# Designing a minibinder against a YgjP-like metallopeptidase domain

This site on a YgjP-like metallopeptidase domain-containing protein poses two chemical problems at once. An exposed strand needs partners for its backbone hydrogen bonds, while the neighbouring helices present a hydrophobic surface bordered by charged side chains. The starting design, a 77-residue minibinder, meets them with a strand and a helix.

Target sequence: MHLLISANISDEYKKKHAYEIARKILSGARLPMLRSKLKELNRTHFNAKFRDVRWKKQLSQWGSCSEGKYINISYRLLFAPDDVLEYVCIHELAHLIEFNHSKRFWKLVSNAMPDYEEKEKWLKENGGTIF

Starting binder: DNEDEKPLPPVDAETLKQIYESLVKLIDKISNMFPPGSTMEITKVRIYQKGNDIHIRITGREIKTGKRFTVRAVIKQ

Predicted structure:
Amino acid sequence: MHLLISANISDEYKKKHAYEIARKILSGARLPMLRSKLKELNRTHFNAKFRDVRWKKQLSQWGSCSEGKYINISYRLLFAPDDVLEYVCIHELAHLIEFNHSKRFWKLVSNAMPDYEEKEKWLKENGGTIF
Amino acid sequence: DNEDEKPLPPVDAETLKQIYESLVKLIDKISNMFPPGSTMEITKVRIYQKGNDIHIRITGREIKTGKRFTVRAVIKQ
């Protein structure tokens, strides 16, 4: 690793450097849990096909699905509560069935997580503070 | 390779937050280690399990002088 740090940096830059280190090292440590969670949620609620899941550096989206059916979860969720992470996983799995945020899409989400609106609210209120 | 130093196992979000907070403190320590105007290069970071605890070790050098540093933290489980 080759990370440059200046002396007497602000708290903002200290946190930025710590986040970069954490992102690189800790995403690997949490990937087995993420993969297992997606597989179990899919088996229980969606029974859809996807290839695998990955942590991805993406700032504007909490989750996405690539054309190759890889589910991408933002690195920013490494530090989110587990139930919020689960909500994002459910949201992306539901997109394997319904591409648009239709009534059917939200029915799929609510069937898997009846209290999903609480997790969505948490992300709106706290998303900027988790990075 | 130290046989007592094991790779970090899967950890929950609370433990990840503790690791992040410890990293911020270690960066603060490095940032204050050398005079204003200095630039330091972090060359190696290790986060590992030893016994029941999580250890962080950061090594690097001050670029102008080549002086090396090591900083450590322990997160009790």
């Amino acid at each position: 690793m080759h990370l440059l740090i200046s002396a007497n940096i602000s708290d903002e830059y200290k946190k930025k450097h710590a986040y970069e280190i954490a992102r690189k090292i800790l995403s690997g440590a949490r990937l087995p849990m993420l993969r297992s969670k997606l597989k179990e949620l899919n088996r229980t609620h969606f029974n859809a096909k996807f290839r695998d899941v990955r942590w991805k550096k993406q700032l504007s989206q909490w989750g996405s699905c690539s054309e190759g059916k890889y589910i991408n979860i933002s690195y920013r969720l490494l530090f989110a509560p587990d139930d919020v992470l689960e909500y994002v996983c459910i949201h992306e799995l539901a997109h394997l069935i319904e591409f648009n945020h239709s009534k059917r899409f939200w029915k799929l989400v609510s069937n898997a997580m009846p209290d999903y609106e609480e997790k969505e609210k948490w992300l709106k209120e706290n998303g900027g503070t988790i990075f | 390779d130290n046989e007592d130093e094991k790779p970090l196992p899967p950890v929950d979000a609370e433990t990840l937050k503790q690791i992040y907070e410890s990293l911020v403190k270690l960066i603060d320590k490095i940032s204050n280690m050398f005079p204003p105007g200095s630039t330091m290069e972090i060359t190696k970071v290790r986060i590992y399990q030893k016994g029941n605890d999580i250890h962080i070790r950061i090594t690097g050098r001050e670029i102008k002088t080549g002086k090396r540093f090591t900083v450590r933290a322990v997160i009790k489980q």

All structures and binding outcomes here are computed, not measured. Each mutant is built from and compared with the reference, meaning the best design so far, and its edits carry forward only if it becomes the new reference.

## 1. p.Ala13Val/p.Ile27Glu

Both edits lie in the binder's helix, where Ala13 grazes target Arg30 and Asp82, and Ile27 rests against target Ile5, Lys14 and His17. If the binder takes on this pair, its predicted engagement with the target is impaired.

Val13 reaches target Phe79, Ala80 and Pro81. Glu27 keeps the old neighbours and hydrogen-bonds to target His17 and the Ala18 backbone, but binder Ser31 loses its bonds to target Asn8 and Ile9. Burying a carboxylate may be costly, though the larger residue at 13 could also be responsible.

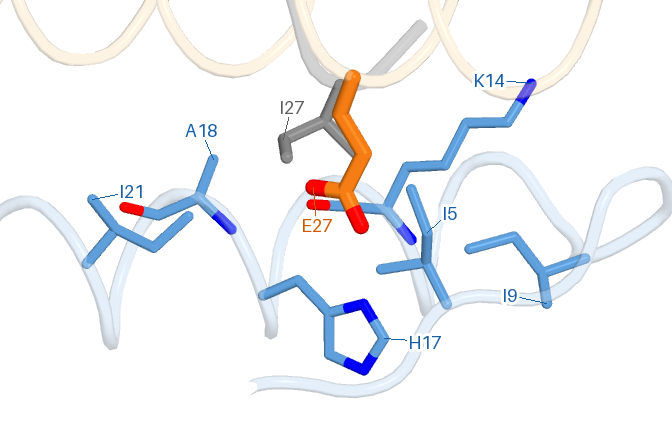
Binder p.Ile27Glu near target Ile5, Lys14, His17 and Ala18, with the old side chain gray, the new one orange and target residues blue. Dashes in these pictures mark polar contacts in a single prediction; a bond that most other predictions lack is treated as absent in the text.

## 2. p.Leu8Ala/p.Glu41Asp

Binder loop residue Leu8 skims target Leu26 and Ala29, while strand residue Glu41 hydrogen-bonds to target His2 and leans on Leu4. With both shortened, binding holds steady, per the model.

Ala8 stays peripheral, and Asp41 retains both partners. The shorter acid apparently still reaches far enough.

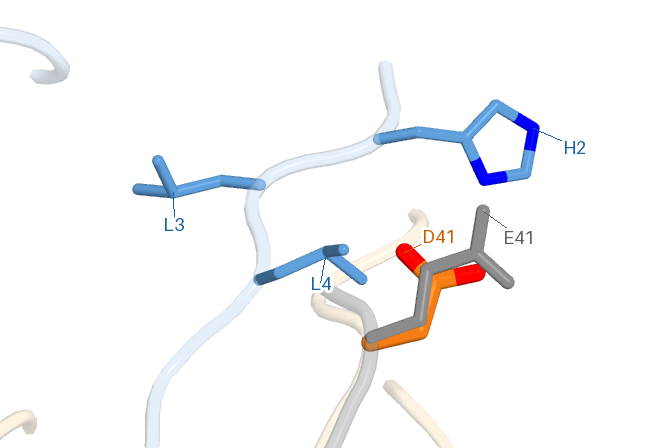
Binder p.Glu41Asp beside target His2, Leu3 and Leu4.

## 3. p.Tyr20Phe/p.Met40Ala

On the binder's helix, Tyr20 hydrogen-bonds to the target's Lys15 backbone and contacts Ala18, Tyr19, Phe79 and Phe131. On its strand, Met40 pairs with the backbone of target Ile5 and touches Ala7. For this mutant, predicted binding is steady.

Phe20 loses the hydrogen bond and Phe131 but keeps most ring contacts. Ala40 gives up Ala7 and maintains the pairing. This suggests that neither the hydroxyl nor the methionine side chain is essential.

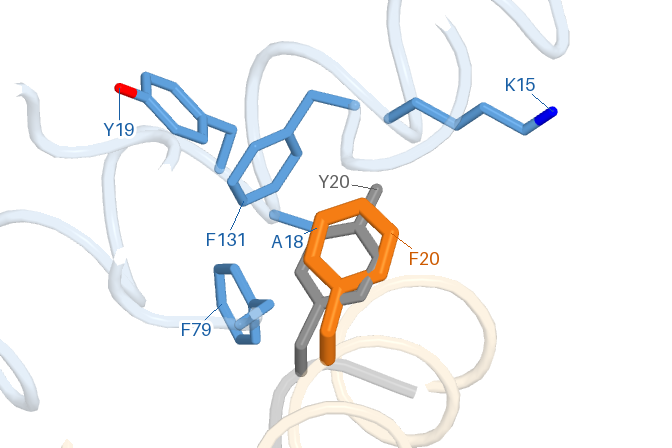
Binder p.Tyr20Phe among target Lys15, Ala18, Tyr19, Phe79 and Phe131.

## 4. p.Leu16Ala/p.Pro36Met

Binder helix residue Leu16 sits against target Leu26, Arg30 and Phe79, and loop residue Pro36 hardly reaches target Ala7 and Asn8. With these edits, engagement is expected to be enhanced, and the mutant becomes the reference.

Ala16 keeps Leu26 and Phe79, while Met36 meets Asn8. Binder Val11 now contacts Arg30 and forms a backbone hydrogen bond to it, and binder Leu8 meets target Ala29. A smaller residue at 16 may let the preceding loop settle closer, although this mutant alone cannot separate the edits.

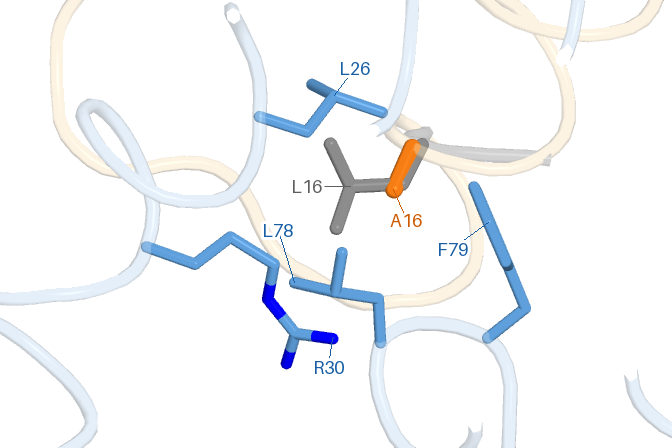
Binder p.Leu16Ala near target Leu26, Arg30, Leu78 and Phe79.

## 5. p.Tyr20Phe/p.Ser31Ala

In the reference, binder Tyr20 touches target Ala18, Tyr19, Ala22, Phe79 and Phe131. Further along the helix, Ser31 hydrogen-bonds to the target backbone at Asn8 and Ile9. With both hydroxyls removed, modelled binding stays about level.

Phe20 trades Ala18 for target Arg23 and Leu26, and Ala31 loses the serine's bonds. Binder Leu23 gains target Ile25 and Leu26, so fresh hydrophobic packing may offset the polar losses.

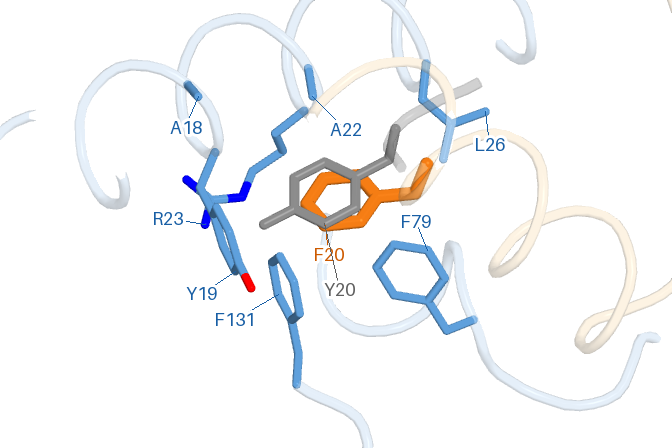
Binder p.Tyr20Phe with target Tyr19, Ala22, Arg23, Leu26, Phe79 and Phe131.

## 6. p.Met40Leu/p.Ile63Tyr

Binder Met40 lies against target Ile5 and Ala7, while loop residue Ile63 only brushes target Leu4. For this pair, computed binding is essentially unchanged.

Leu40 reproduces the methionine's contacts, and Tyr63 settles against Leu4. Other contacts slip, including binder Ile27 with target Ile5, so gains and losses may cancel.

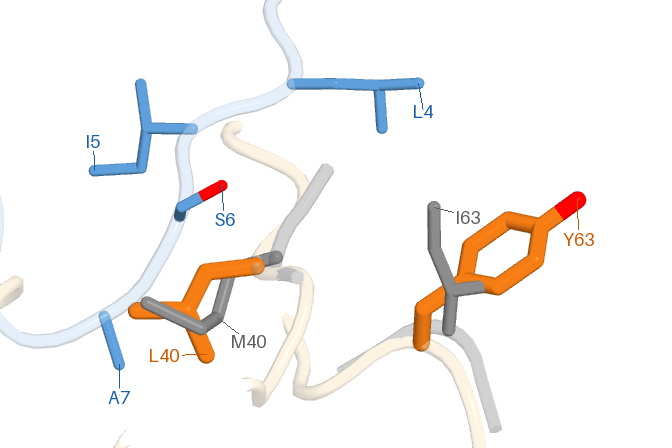
Binder p.Met40Leu/p.Ile63Tyr along target Leu4, Ile5, Ser6 and Ala7.

## 7. p.Met36Pro/p.Met40Gln

Binder Met36 touches target Asn8, and Met40 covers target Ile5 and Ala7. If the binder exchanges both methionines, its engagement is predicted to be preserved.

Pro36 draws away from Asn8, and Gln40 keeps only the backbone bond to Ile5. That bond needs no particular side chain, which probably explains why a polar residue is tolerated.

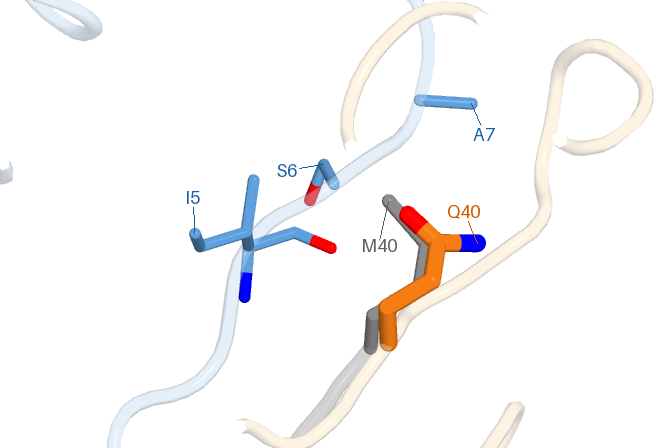
Binder p.Met40Gln opposite target Ile5, Ser6 and Ala7.

## 8. p.Ala13Gly

At the start of the binder's helix, Ala13 makes glancing contact with target Arg30, Ala80 and Asp82. With its methyl group removed, binding rises, per the model, and this mutant becomes the reference.

Gly13 remains in light contact, now also near target Leu78 and Phe79. Binder Tyr20 gains target Lys15, while a few other contacts disappear. The gain belongs to this single edit, but the contacts do not clearly explain it. Glycine may ease the fit of the helix end.

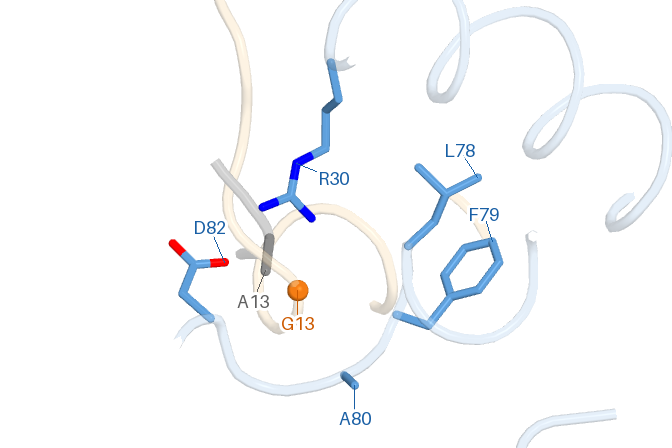
Binder p.Ala13Gly near target Arg30, Leu78, Phe79, Ala80 and Asp82.

## 9. p.Asp12Ser/p.Met40Leu

Binder Asp12, just before the helix, lies at the fringe of target Arg30 and Asp82. Binder Met40 pairs with target Ile5 and touches Ala7. For these edits, predicted binding is about the same.

Ser12 stays marginal, the binder's Gly13 backbone bonds to Asp82, and Leu40 adds packing against Ile5. Contacts lost by binder Ile27, Ser31 and Thr39 may balance those additions.

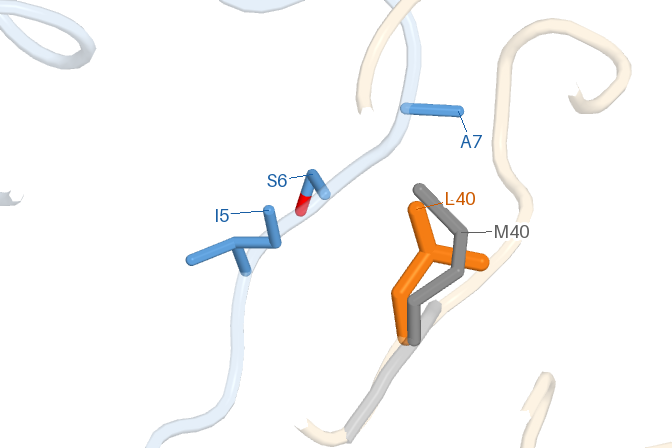
Binder p.Met40Leu beside target Ile5, Ser6 and Ala7.

## 10. p.Asp12Ser/p.Met36Pro

Both binder loop residues make only faint contact in this reference, Asp12 with target Arg30 and Asp82, and Met36 with target Ala7 and Asn8. If the binder adopts both edits, its modelled engagement is preserved.

The replacements are just as peripheral, and the bond from binder Gly13 to Asp82 recurs. Neither side chain seems to contribute much.

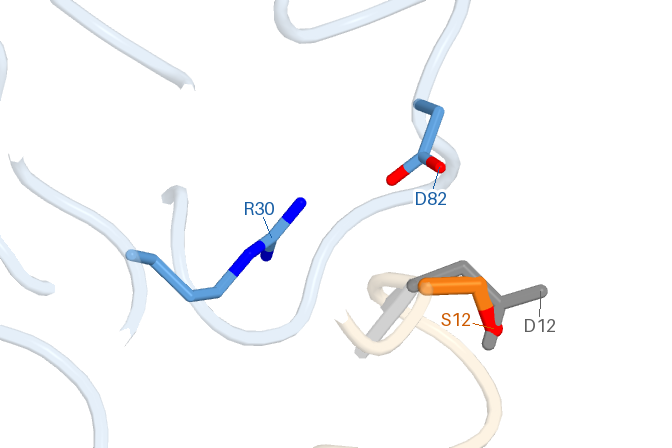
Binder p.Asp12Ser near target Arg30 and Asp82.

## 11. p.Asp12Ser

Here binder Asp12, on the margin of target Arg30 and Asp82, changes alone. Binding holds steady in the model.

Binder Gly13 again bonds to Asp82, which ties that bond to the serine edit. Removing a negative charge may let the target's acid approach, but an exposed hydrogen bond competes with water and often yields little.

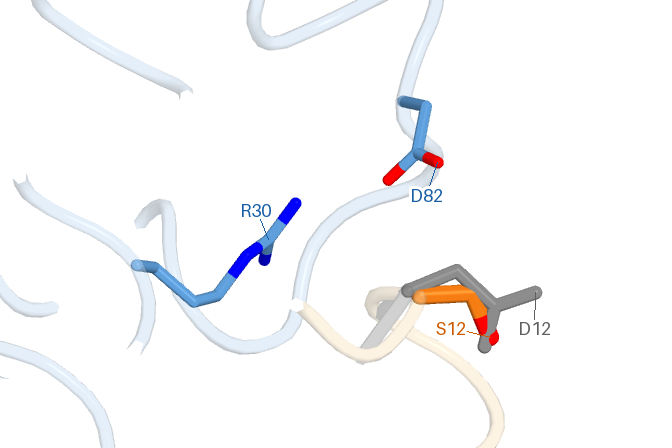
Target Arg30 and Asp82 alongside binder p.Asp12Ser.

## 12. p.Ser31Ala

Binder Ser31 hydrogen-bonds to the target backbone at Ser6, Asn8 and Ile9, and also rests on Ile9. For the alanine mutant, computed binding is steady.

Only the backbone-to-backbone bond with Asn8 survives. As in mutant 5, the hydroxyl appears dispensable, perhaps because its bonds merely repay the cost of taking it out of water.

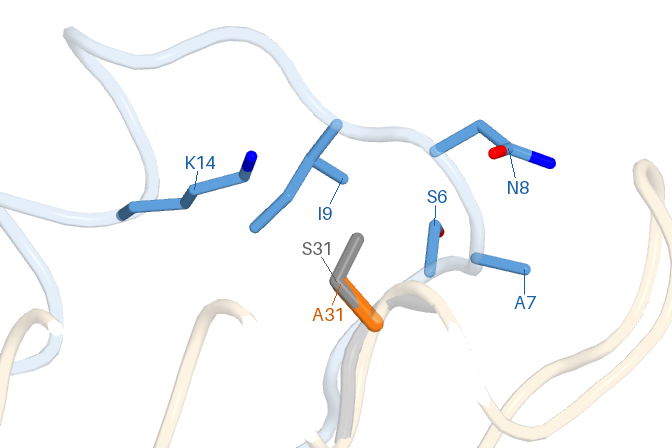
Binder p.Ser31Ala with target Ser6, Ala7, Asn8 and Ile9.

## 13. p.Val11Pro

Binder loop residue Val11 holds target Arg30 through a backbone hydrogen bond. If proline takes its place, engagement is expected to be preserved.

Pro11 keeps the bond and contacts target Leu26 and Arg30, and binder Pro10 also meets Arg30. Proline retains a backbone carbonyl, which plausibly explains the tolerance, but the added packing brings no clear benefit.

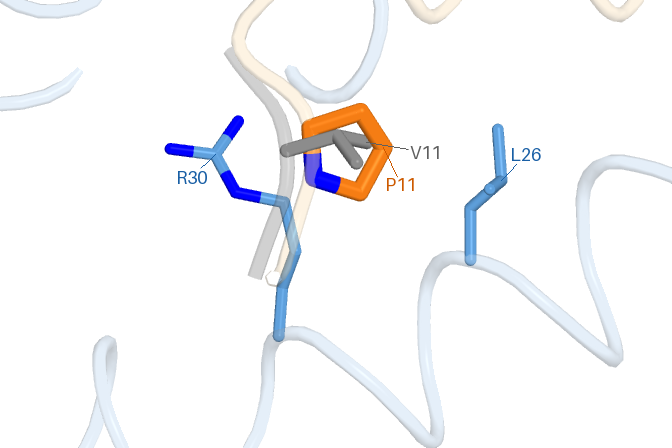
Binder p.Val11Pro next to target Leu26 and Arg30.

## 14. p.Lys17Val/p.Ser38Met

Binder helix residue Lys17 leans on target Phe79, and loop residue Ser38 shares a backbone hydrogen bond with target Ala7. With both replaced, predicted binding rises, making this mutant the reference.

Val17 and Met38 keep the same partners, and binder Pro10 gains contact with target Arg30. A compact hydrophobic residue may suit the Phe79 ring better than lysine does, though this comparison cannot assign the credit.

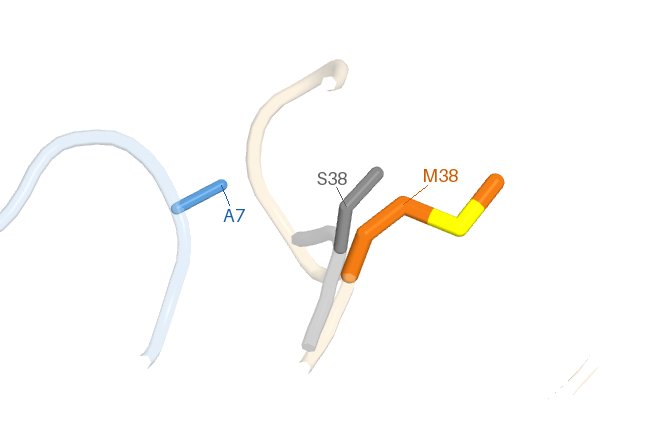
Binder p.Ser38Met beside target Ala7.

## 15. p.Gly13Glu/p.Ile27Leu

Binder Gly13 lies loosely against target Arg30, Leu78, Phe79, Ala80 and Asp82, while Ile27 fits among target Ile5, Lys14 and His17. For this pair, predicted binding is far lower.

Glu13 presses against target Phe79, Ala80 and Pro81. Leu27 loses Ile5 and picks up target Ala18 and Ile21. A bulky acid near Asp82 could be unfavourable, as could altered branching at 27. Mutant 1 changes the same two positions, so their effects remain entangled.

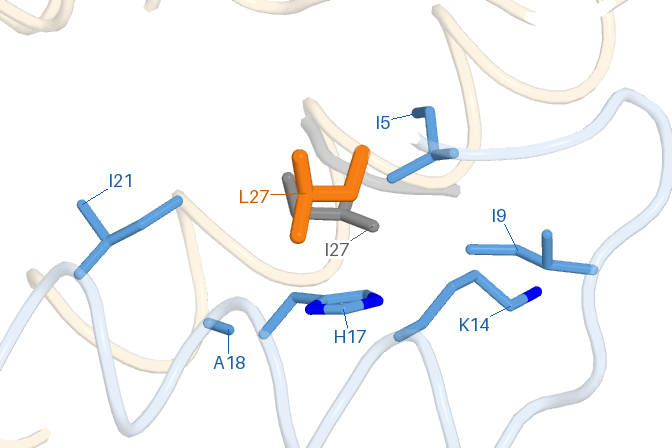
Binder p.Ile27Leu among target Ile5, Lys14, His17, Ala18 and Ile21.

## 16. p.Met36Pro/p.Met38Ser

These edits restore the binder's original loop, where Met36 now touches target Asn8 and Met38 pairs with target Ala7. If the binder reverts both, its computed engagement is preserved.

Pro36 largely lets go of Asn8, while Ser38 keeps the backbone bond. This points to p.Leu16Ala and p.Lys17Val as the likelier sources of the gains in mutants 4 and 14.

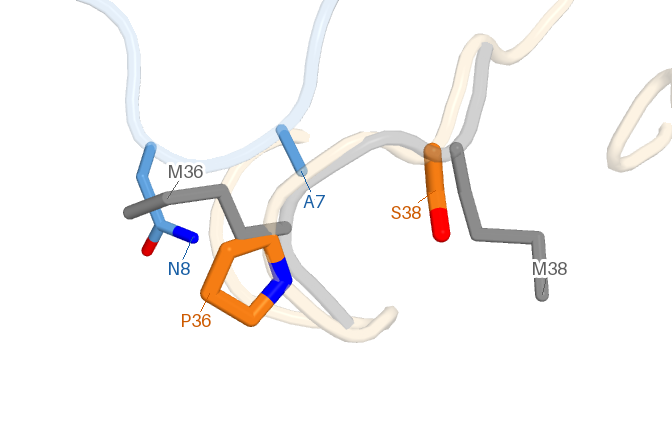
Binder p.Met36Pro/p.Met38Ser near target Ala7 and Asn8.

## 17. p.Glu41Tyr/p.Val45Pro

On the binder's strand, Glu41 bonds to target His2 and touches Leu4, while Val45 contacts target Met1, Ile21 and Ile25. With both edits in place, binding stays level, per the model.

Tyr41 keeps only Leu4, Pro45 loses Ile25, and binder Thr43 loses its backbone bond to Met1. This end of the pairing can apparently fray at little cost.

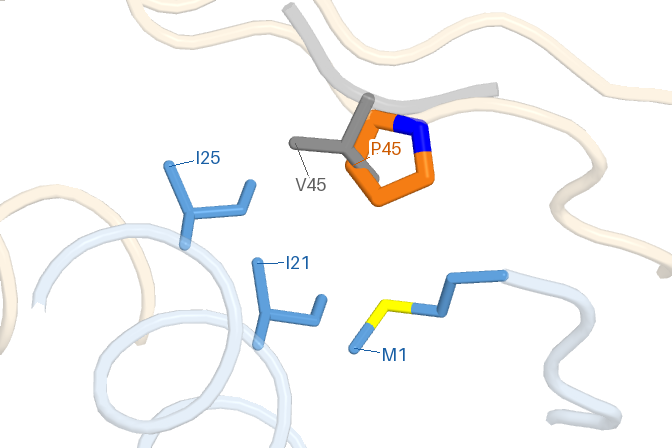
Binder p.Val45Pro with target Met1, Ile21 and Ile25.

## 18. p.Met40Glu/p.Ile42Met

Binder Met40 pairs with target Ile5 and touches Ala7. Binder Ile42 pairs with target Leu3 and nestles against Leu3 and Ile5. For this mutant, modelled binding is lower.

Glu40 retains its backbone bond, but Met42 loses both pairing and close packing, and binder Ser31 loses its bonds to target Asn8 and Ile9. Since position 40 tolerates other edits, losing the strand-favouring isoleucine is the likelier cause, although a charge at 40 is not tested separately.

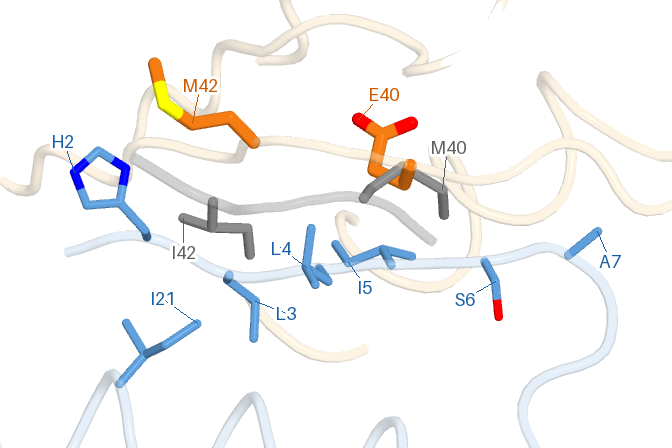
Binder p.Met40Glu/p.Ile42Met along target His2 through Ala7, with Ile21.

## The resulting design and what the target wants

The best design is mutant 14, which carries p.Ala13Gly/p.Leu16Ala/p.Lys17Val/p.Pro36Met/p.Ser38Met. It is predicted to bind far better than the starting design, and its interface is modelled with confidence.

Final binder: DNEDEKPLPPVDGETAVQIYESLVKLIDKISNMFPMGMTMEITKVRIYQKGNDIHIRITGREIKTGKRFTVRAVIKQ

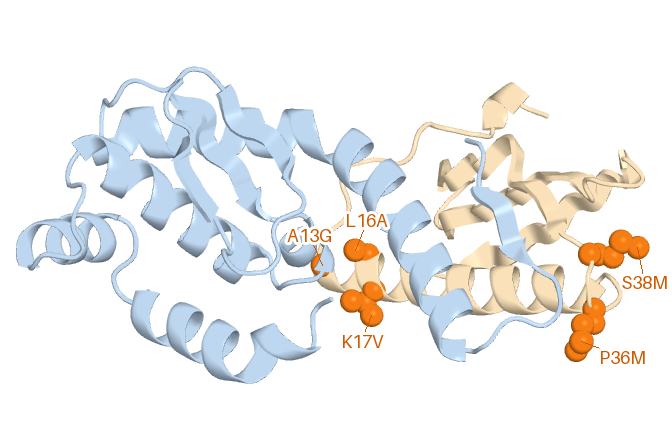
The final complex, with the target pale blue, the binder pale orange and side chains that differ from the start as orange spheres.

The predictions favour a binder helix with a hydrophobic face: an aromatic ring at 20, followed by Leu23, Val24 and Ile27, covering the target helix from Lys14 to Ala22. Binder Asp28 adds a salt bridge to target Lys14, though it, Leu23 and Val24 are never edited. Near target Phe79 and Arg30, small uncharged binder residues are preferred, namely glycine at 13 and probably alanine at 16 and valine at 17.

The predictions also favour backbone pairing of binder positions 38, 40 and 42 with target Ala7, Ile5 and Leu3, with a branched hydrophobic isoleucine at 42. Binder positions 12, 31, 36, 38 and 41 accept the alternatives tried, and 40 accepts alanine, leucine or glutamine. The combinations to avoid are a larger residue at 13 together with replacement of Ile27, and an acid at 40 together with methionine at 42.